# Side-chain replacements in a nanobody designed against an archaeal VapC ribonuclease

Target, ribonuclease VapC from Archaea: MVERKYIDVNVFVYWLVRHPEYGERSREWIRRIENGSRGEYITSALTLHELAVVLSGLAAATLKDPELIWAIVNAVTALPGLEIVPLEKSDHLKAVKLMKEYRLDYEDSLHLAVMLRMRVEKIVSNDTDFDRTPLKRIF

Starting binder, a nanobody of 114 residues: DVQLQESGGGLVQAGGSLRLSCAASGSTSGFFVMGWWRQAPGKEREFVARIITARVTQLADSVKGRFTISIDSAENTLALQMNRLKPEDTAVYYCFAASTGRYWGQGTQVTVSS

This is the structural model for those sequences.
């Protein structure tokens, strides 16, 4: 039984912007996702929104640009080994408690809430803030 | 250290054509976005065209059907083919590239006379 891994937004950002330091490592994770079994790699709908915000800003554009948003969203949603789960009302309510417990910002706490609901213990992320949580962070 | 150098600007009669080029140096990893913005005297800089992830092209409505954006097969040169030029296309045209940061060229003047 393969233990599931949650993919944080920074992996997708580094991959798509071709980051000079972290881009190669992130692309290796993307290859694993492409070759992975269904459900082996997971992220949430929050990740798609965050990615669109970050990359539209870098493109000197806005969230009113459907062709740009499509290019960003399609790059991630087309990955065959990646399951993208919805946000639930319970995730938002849980996140507020997690912000206090682990001293995380709201978005990181939403990722953690989703991971707890899905029973995923490993996160692929370059964000060391997750080291304050019970998650195992790898990158 | 990323540097962008535009070329191909100049004076052209209305209805004519120009081809702009932008050479990128100082980057070995490539860019998420490359494109063209322009600025006419007394106006804000405005979007003209871009290529996202080297695959998806986007053109401003005012230039659709007249301009074409492409990346040279040599991989270091962005091009803008401008056909059926109008006097309102007169502007300084800036090359733009983005990866972890945003980079702008110095600009090249395009002047379309009647």
């Amino acid at each position: 039984m393969v233990e599931r891994k949650y993919i944080d937004v920074n992996v997708f950002v580094y991959w798509l912007v071709r980051h000079p330091e972290y881009g190669e490592r992130s692309r290796e994770w993307i290859r694993r996702i492409e070759n992975g079994s269904r459900g082996e790699y997971i992220t949430s709908a929050l990740t798609l929104h965050e990615l669109a915000v970050v990359l539209s800003g870098l493109a000197a554009a806005t969230l009113k640009d459907p062709e740009l948003i499509w290019a960003i969203v399609n790059a991630v949603t087309a990955l065959p080994g990646l399951e993208i789960v919805p946000l639930e009302k319970s995730d938002h309510l849980k996140a507020v408690k997690l912000m206090k417990e682990y001293r995380l910002d709201y978005e990181d706490s939403l990722h953690l809430a989703v991971m707890l609901r899905m029973r995923v213990e490993k996160i692929v992320s370059n964000d060391t803030d997750f080291d304050r949580t019970p998650l195992k962070r790898i990158f | 250290d990323v540097q962008l150098q535009e070329s191909g600007g100049g004076l052209v009669q209305a209805g004519g054509s120009l081809r702009l080029s932008c050479a990128a140096s100082g980057s070995t990893s490539g860019f998420f976005v490359m494109g063209w913005w322009r600025q006419a005297p007394g106006k804000e800089r405005e979007f003209v065209a871009r290529i996202i992830t080297a695959r998806v092209t986007q053109l401003a409505d005012s230039v659709k059907g007249r301009f074409t954006i492409s990346i040279d097969s040599a991989e270091n040169t962005l091009a803008l083919q401008m056909n059926r030029l109008k006097p309102e296309d007169t502007a300084v045209y800036y090359c733009f590239a983005a990866s972890t940061g945003r980079y702008w060229g110095q600009g090249t003047q395009v002047t379309v006379s009647s």

The site comprised helical target residues (Leu16, Val17, Leu55, Gly57 to Ala59, Glu67, Leu68, Ala71, Ile72 and Ala75) and loop residues (Arg18 to Pro20, Ala60, Ala61 and Asp65). It was largely aliphatic, with several charged side chains. Numbering is sequential along each chain and follows no antibody scheme.

All structures and binding changes were computed by a predictive model, and none was measured. Each candidate carried one or more binder replacements and was compared with the parent, the best design up to that point.

## 1. Phe32→Met

In CDR1, Phe32 rested against target Leu16, Val17, Leu55 and Ile72. Predicted binding deteriorated after its replacement by methionine, and the parent was kept.

The candidate could not be placed on the target with confidence, so its contacts were unknown. A flexible chain may have been a poor substitute for a broad, rigid ring.

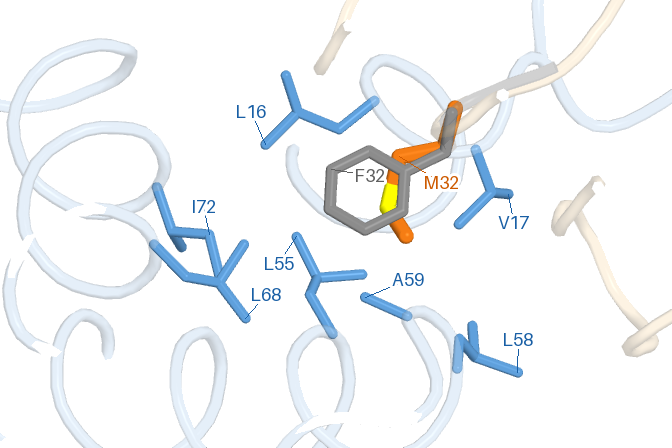
Phe32→Met near target Leu16, Val17, Leu55 and Ile72, with the old side chain gray, the new one orange and target residues blue. Dashes in these pictures mark polar contacts in a single prediction; only those that persist from model to model count as bonds in the text.

## 2. Val33→Leu

Val33, also in CDR1, lay against target Ala59. The leucine variant was predicted to bind more strongly and became the parent.

Leu33 only grazed target Ala59 and Leu68. Binder Phe32 gained contact with target Leu68 and binder Arg102 with target Ala60, while other contacts lapsed, including the hydrogen bond from binder Gln58 to target Asp65. Any benefit was probably indirect.

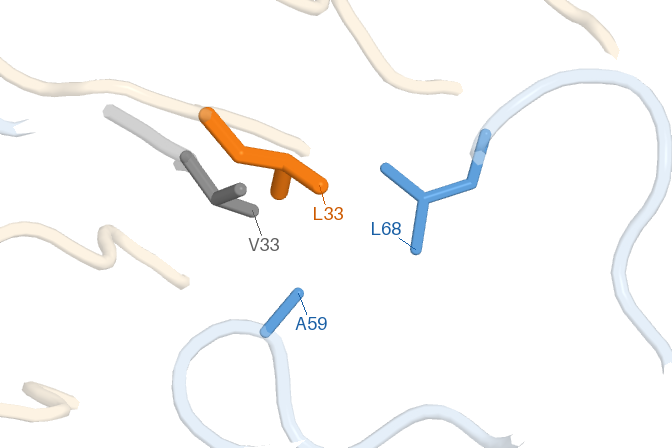
Val33→Leu beside target Ala59 and Leu68.

## 3. Thr53→Leu

Thr53 in CDR2 made only glancing contact with target Leu16. With leucine here, modelled binding improved, and the replacement was carried forward.

Leu53 nestled against target Leu16 and Ala71, a nonpolar patch that plausibly suited a larger hydrocarbon side chain better than a short polar one. Binder Phe32 exchanged target Leu68 for Leu58, and binder Arg102 gained a hydrogen bond to the backbone of that same Leu58.

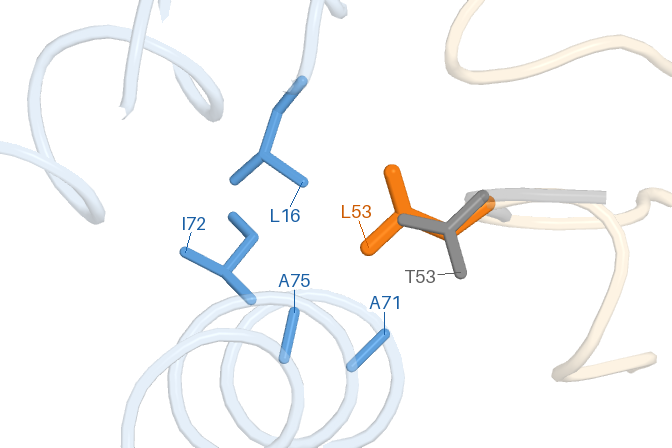
Thr53→Leu with target Leu16, Ala71, Ile72 and Ala75.

## 4. Gly30→Ser

Gly30 in CDR1 brushed target Val17 and Arg18. Serine appeared strongly unfavorable to predicted binding, and the parent was retained.

Ser30 touched target Arg18 and formed a hydrogen bond with it, but binder Ser29 and Arg102 lost their bonds to the backbones of target Arg18 and Leu58, respectively. This exchange hardly explained so large a decline. Glycine may have permitted a loop shape less accessible to serine.

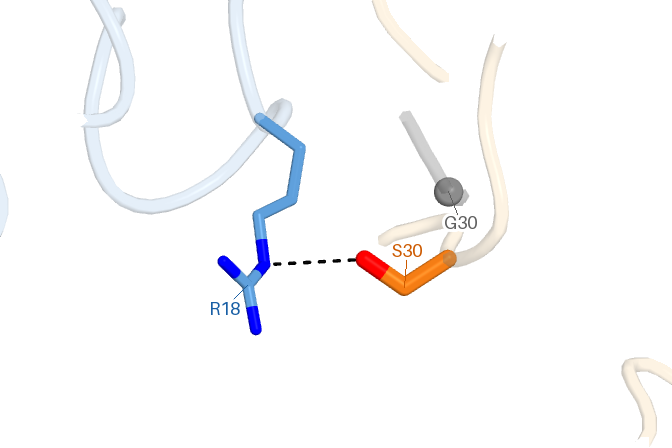
Gly30→Ser next to target Arg18.

## 5. Phe32→Ile + Arg55→Lys + Arg102→Lys

Phe32 now contacted target Val17, Leu55, Leu58 and Ala59, and binder Arg55 in CDR2 skimmed target Asn74. Arg102 in CDR3 hydrogen-bonded to the backbone of target Gly57 and Leu58 and leaned on Leu58 and Ala60. With all three replaced, the complex was expected to be less stable, and the candidate was set aside.

Ile32 kept the ring's partners, Lys55 had no lasting contact, and Lys102 retained only target Ala60. Loss of the ring or of the backbone bonds could have been responsible, but the effects were not separable.

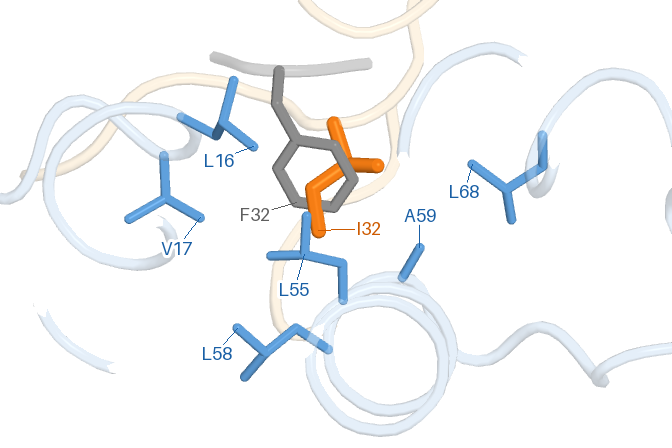
Phe32→Ile among target Val17, Leu55, Leu58 and Ala59.

## 6. Arg102→Gln

Here Arg102, with its bonds to the backbone of target Gly57 and Leu58, was replaced alone. Computed binding remained comparable, and the parent stood.

Gln102 kept the bond to target Gly57 and the contacts with Leu58 and Ala60, while binder Phe96 regained target Ala59 and Ala60. The positive charge thus seemed dispensable, perhaps because a neutral amide can also donate hydrogen bonds to backbone carbonyls.

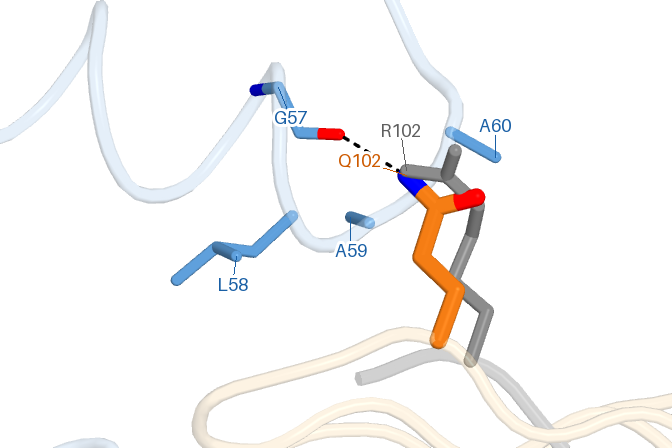
Arg102→Gln alongside target Gly57 to Ala60.

## 7. Phe32→Leu

Phe32 spanned target Val17, Leu55, Leu58 and Ala59. The predicted binding of the leucine variant was far weaker than that of the parent, which was kept.

Leu32 reached only target Leu55. Hydrophobicity alone was apparently insufficient, since the smaller, branched side chain left much of the patch uncovered.

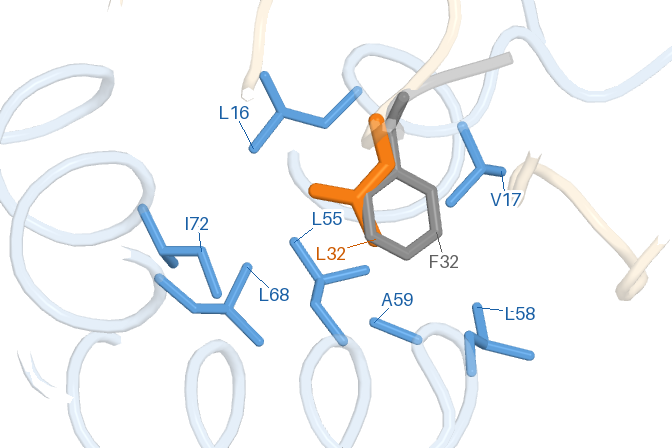
Phe32→Leu facing target Val17, Leu55, Leu58 and Ala59.

## 8. Gln58→Asn + Gly101→Arg + Arg102→Gln

Binder Gln58 in CDR2 lay against target Glu67. In CDR3, Gly101 had no persistent partner, and Arg102 bonded to the backbone of target Gly57 and Leu58. Under the combined replacements, predicted binding improved, and all three entered the parent.

Asn58 added a hydrogen bond to target Glu67, Arg101 lightly touched target Leu58, and Gln102 kept both backbone bonds. Binder Leu33 and Phe96 closed onto target Ala59, with Phe96 also reaching Ala60. Because Arg102→Gln alone had made little difference, the gain probably involved one or both of the other replacements.

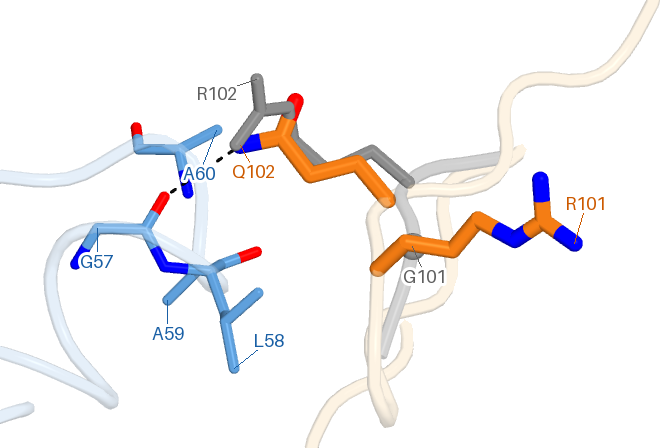
Gly101→Arg + Arg102→Gln near target Gly57 to Ala60.

## 9. Phe32→Ile + Val56→Phe

Phe32 covered the patch around target Val17 and Leu55, while Val56 in CDR2 touched target Ala71. The pair of replacements proved highly unfavorable to modelled binding and was not adopted.

Ile32 lost target Ala59, whereas Phe56 extended to target Trp70 as well as Ala71. Binder Phe96 left target Ala60, and binder Thr100 left target His19. Earlier candidates pointed to removal of the ring at position 32 as a likely cause, although Phe56 was never assessed alone.

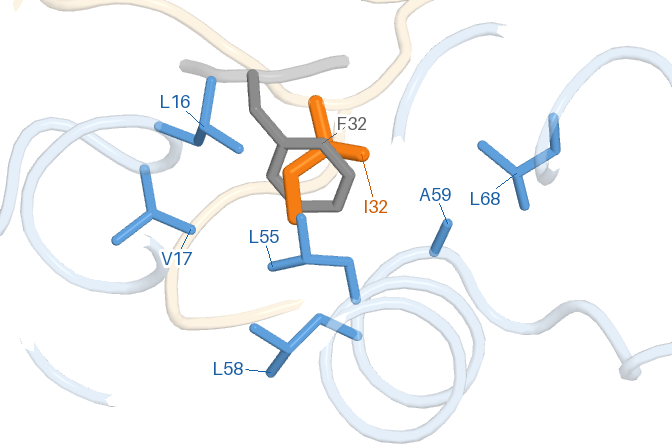
Phe32→Ile with target Val17, Leu55, Leu58 and Ala59.

## 10. Phe32→Val

Phe32 again started in contact with target Val17, Leu55, Leu58 and Ala59. With valine in its place, the complex was expected to be much less stable, so the parent remained.

Val32 touched only target Ala59 and was probably too short to bridge the patch. A new hydrogen bond between the backbones of binder Gly30 and target Val17 evidently did not compensate.

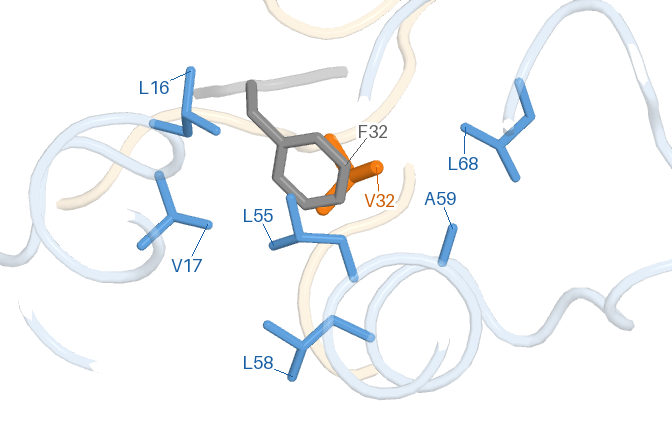
Phe32→Val opposite target Val17, Leu55, Leu58 and Ala59.

## 11. Ser29→Tyr

Ser29 in CDR1 touched target Arg18 and hydrogen-bonded to its backbone. Predicted binding was about the same after the change to tyrosine, which was not carried forward.

Tyr29 gave up the hydrogen bond but lay against target Arg18 and Pro20. The added ring contact may have balanced the lost polar interaction.

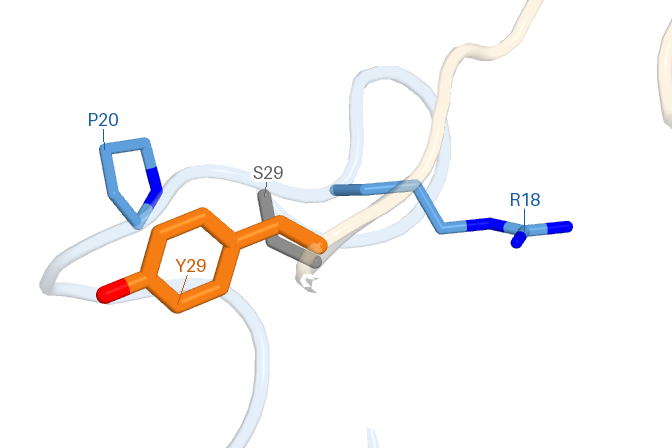
Ser29→Tyr beside target Arg18 and Pro20.

## 12. Phe32→Val + Thr100→Tyr

Phe32 occupied its aliphatic patch, and Thr100 in CDR3 rested on target His19. This variant was predicted to bind far more weakly than the parent and was discarded.

Val32 retained target Leu58 and Ala59, while Tyr100 met target Val17 and Leu58 instead of His19. Binder Phe96 lost target Ala59 and Ala60. Valine alone had already caused a large predicted decline, and a ring supplied from CDR3 did not repair it, despite reaching some of the same residues.

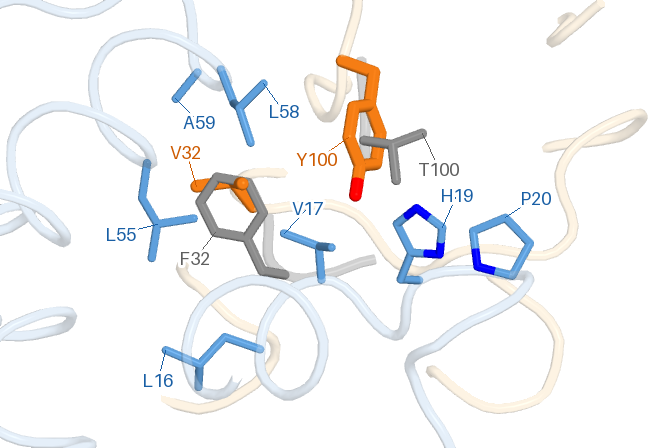
Phe32→Val + Thr100→Tyr with target Val17, His19, Leu55, Leu58 and Ala59.

## 13. Phe32→Tyr

The Phe32 ring contacted target Val17, Leu55, Leu58 and Ala59. With tyrosine, computed binding was preserved, and the parent was left unchanged.

Tyr32 stayed against target Val17 and Leu55 and hydrogen-bonded to the Leu55 backbone, though it lost Leu58 and Ala59. Since every candidate with a nonaromatic residue here had fared worse, the ring itself seemed to be the important feature. The hydroxyl brought no evident net gain.

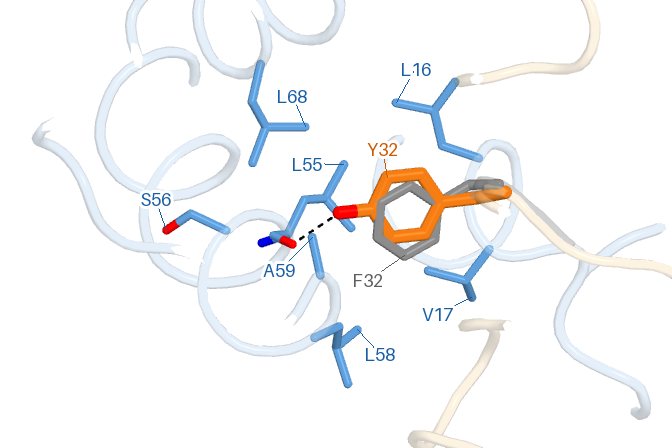
Phe32→Tyr near target Val17, Leu55, Leu58 and Ala59.

## 14. Leu53→Phe

In the current parent, Leu53 lay against target Leu16 but no longer Ala71. Phenylalanine appeared favorable to predicted binding and was adopted.

Phe53 spread across target Leu16, Ala71, Ile72 and Ala75, and binder Arg50 gained contact with target Leu68. The small alanine side chains probably left room for a flat ring to bury more nonpolar surface than leucine could.

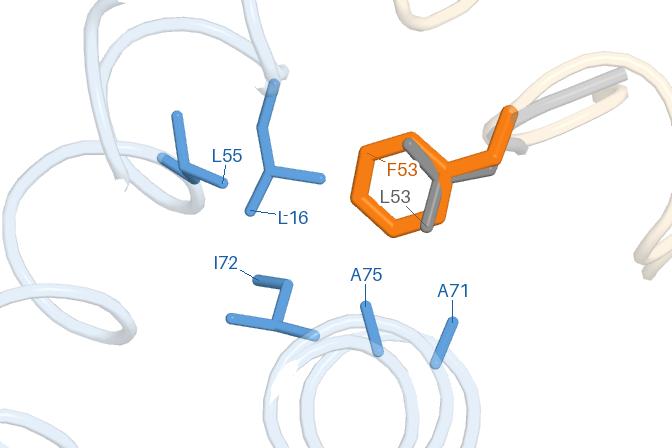
Leu53→Phe against target Leu16, Ala71, Ile72 and Ala75.

## 15. Phe53→Trp + Ala54→Asp

Phe53 covered target Leu16, Ala71, Ile72 and Ala75, while its CDR2 neighbor Ala54 had no regular target contact. With both replaced, the complex was expected to be more stable, and this candidate became the parent.

Trp53 kept all these partners except Ile72 and added a hydrogen bond to the target Leu16 backbone, presumably through its indole NH. Asp54 formed a salt bridge with target Arg18. Binder Phe31 gained a backbone hydrogen bond to target Arg18 and framework Trp104 reached target Ala60, although binder Ile52 lost target Leu68 and Ala71. The new polar interactions plausibly helped, but neither replacement was assessed separately.

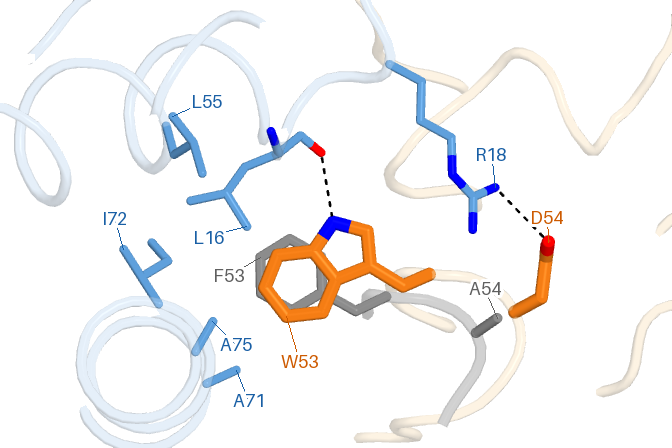
Phe53→Trp + Ala54→Asp with target Leu16, Arg18, Ala71 and Ala75.

## The resulting design

Candidate 15 was the best overall: DVQLQESGGGLVQAGGSLRLSCAASGSTSGFFLMGWWRQAPGKEREFVARIIWDRVTNLADSVKGRFTISIDSAENTLALQMNRLKPEDTAVYYCFAASTRQYWGQGTQVTVSS

It differed from the start by Val33→Leu + Thr53→Trp + Ala54→Asp + Gln58→Asn + Gly101→Arg + Arg102→Gln. Its predicted binding was far better than that of the starting binder, and its interface was modelled with confidence.

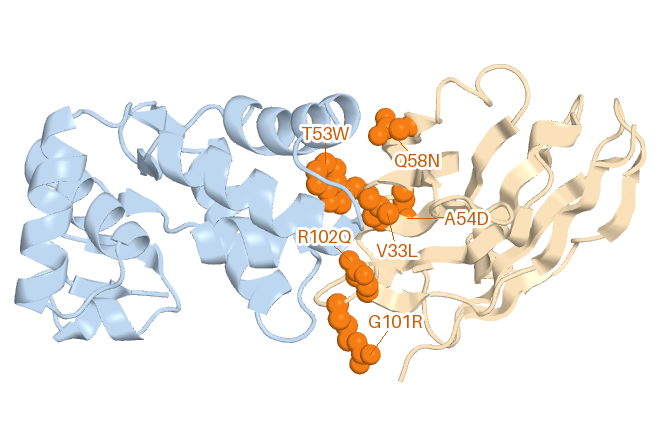
The final complex, with the target pale blue, the binder pale orange and side chains that differ from the start as orange spheres.

## What the predictions favored

The predictions favored aromatic side chains on two aliphatic patches. Binder position 32 called for phenylalanine or tyrosine against target Val17 and Leu55. Position 53 favored a large ring over target Leu16, Ala71 and Ala75, either phenylalanine or, alongside Asp54, tryptophan. Binder Leu33, Trp37, Phe96 and Trp104 provided further nonpolar cover around target Ala59 and Ala60.

Around these patches, the favored design matched charges, pairing binder Asp54, Arg50 and Lys64 with target Arg18, Asp65 and Glu67, respectively, though no salt bridge was tested in isolation. At binder position 102, glutamine served about as well as arginine in bonding to the target backbone around Gly57, and position 29 tolerated serine or tyrosine.

The predictions argued against nonaromatic residues at binder position 32 and against serine in place of Gly30, where even a new hydrogen bond accompanied much weaker modelled binding.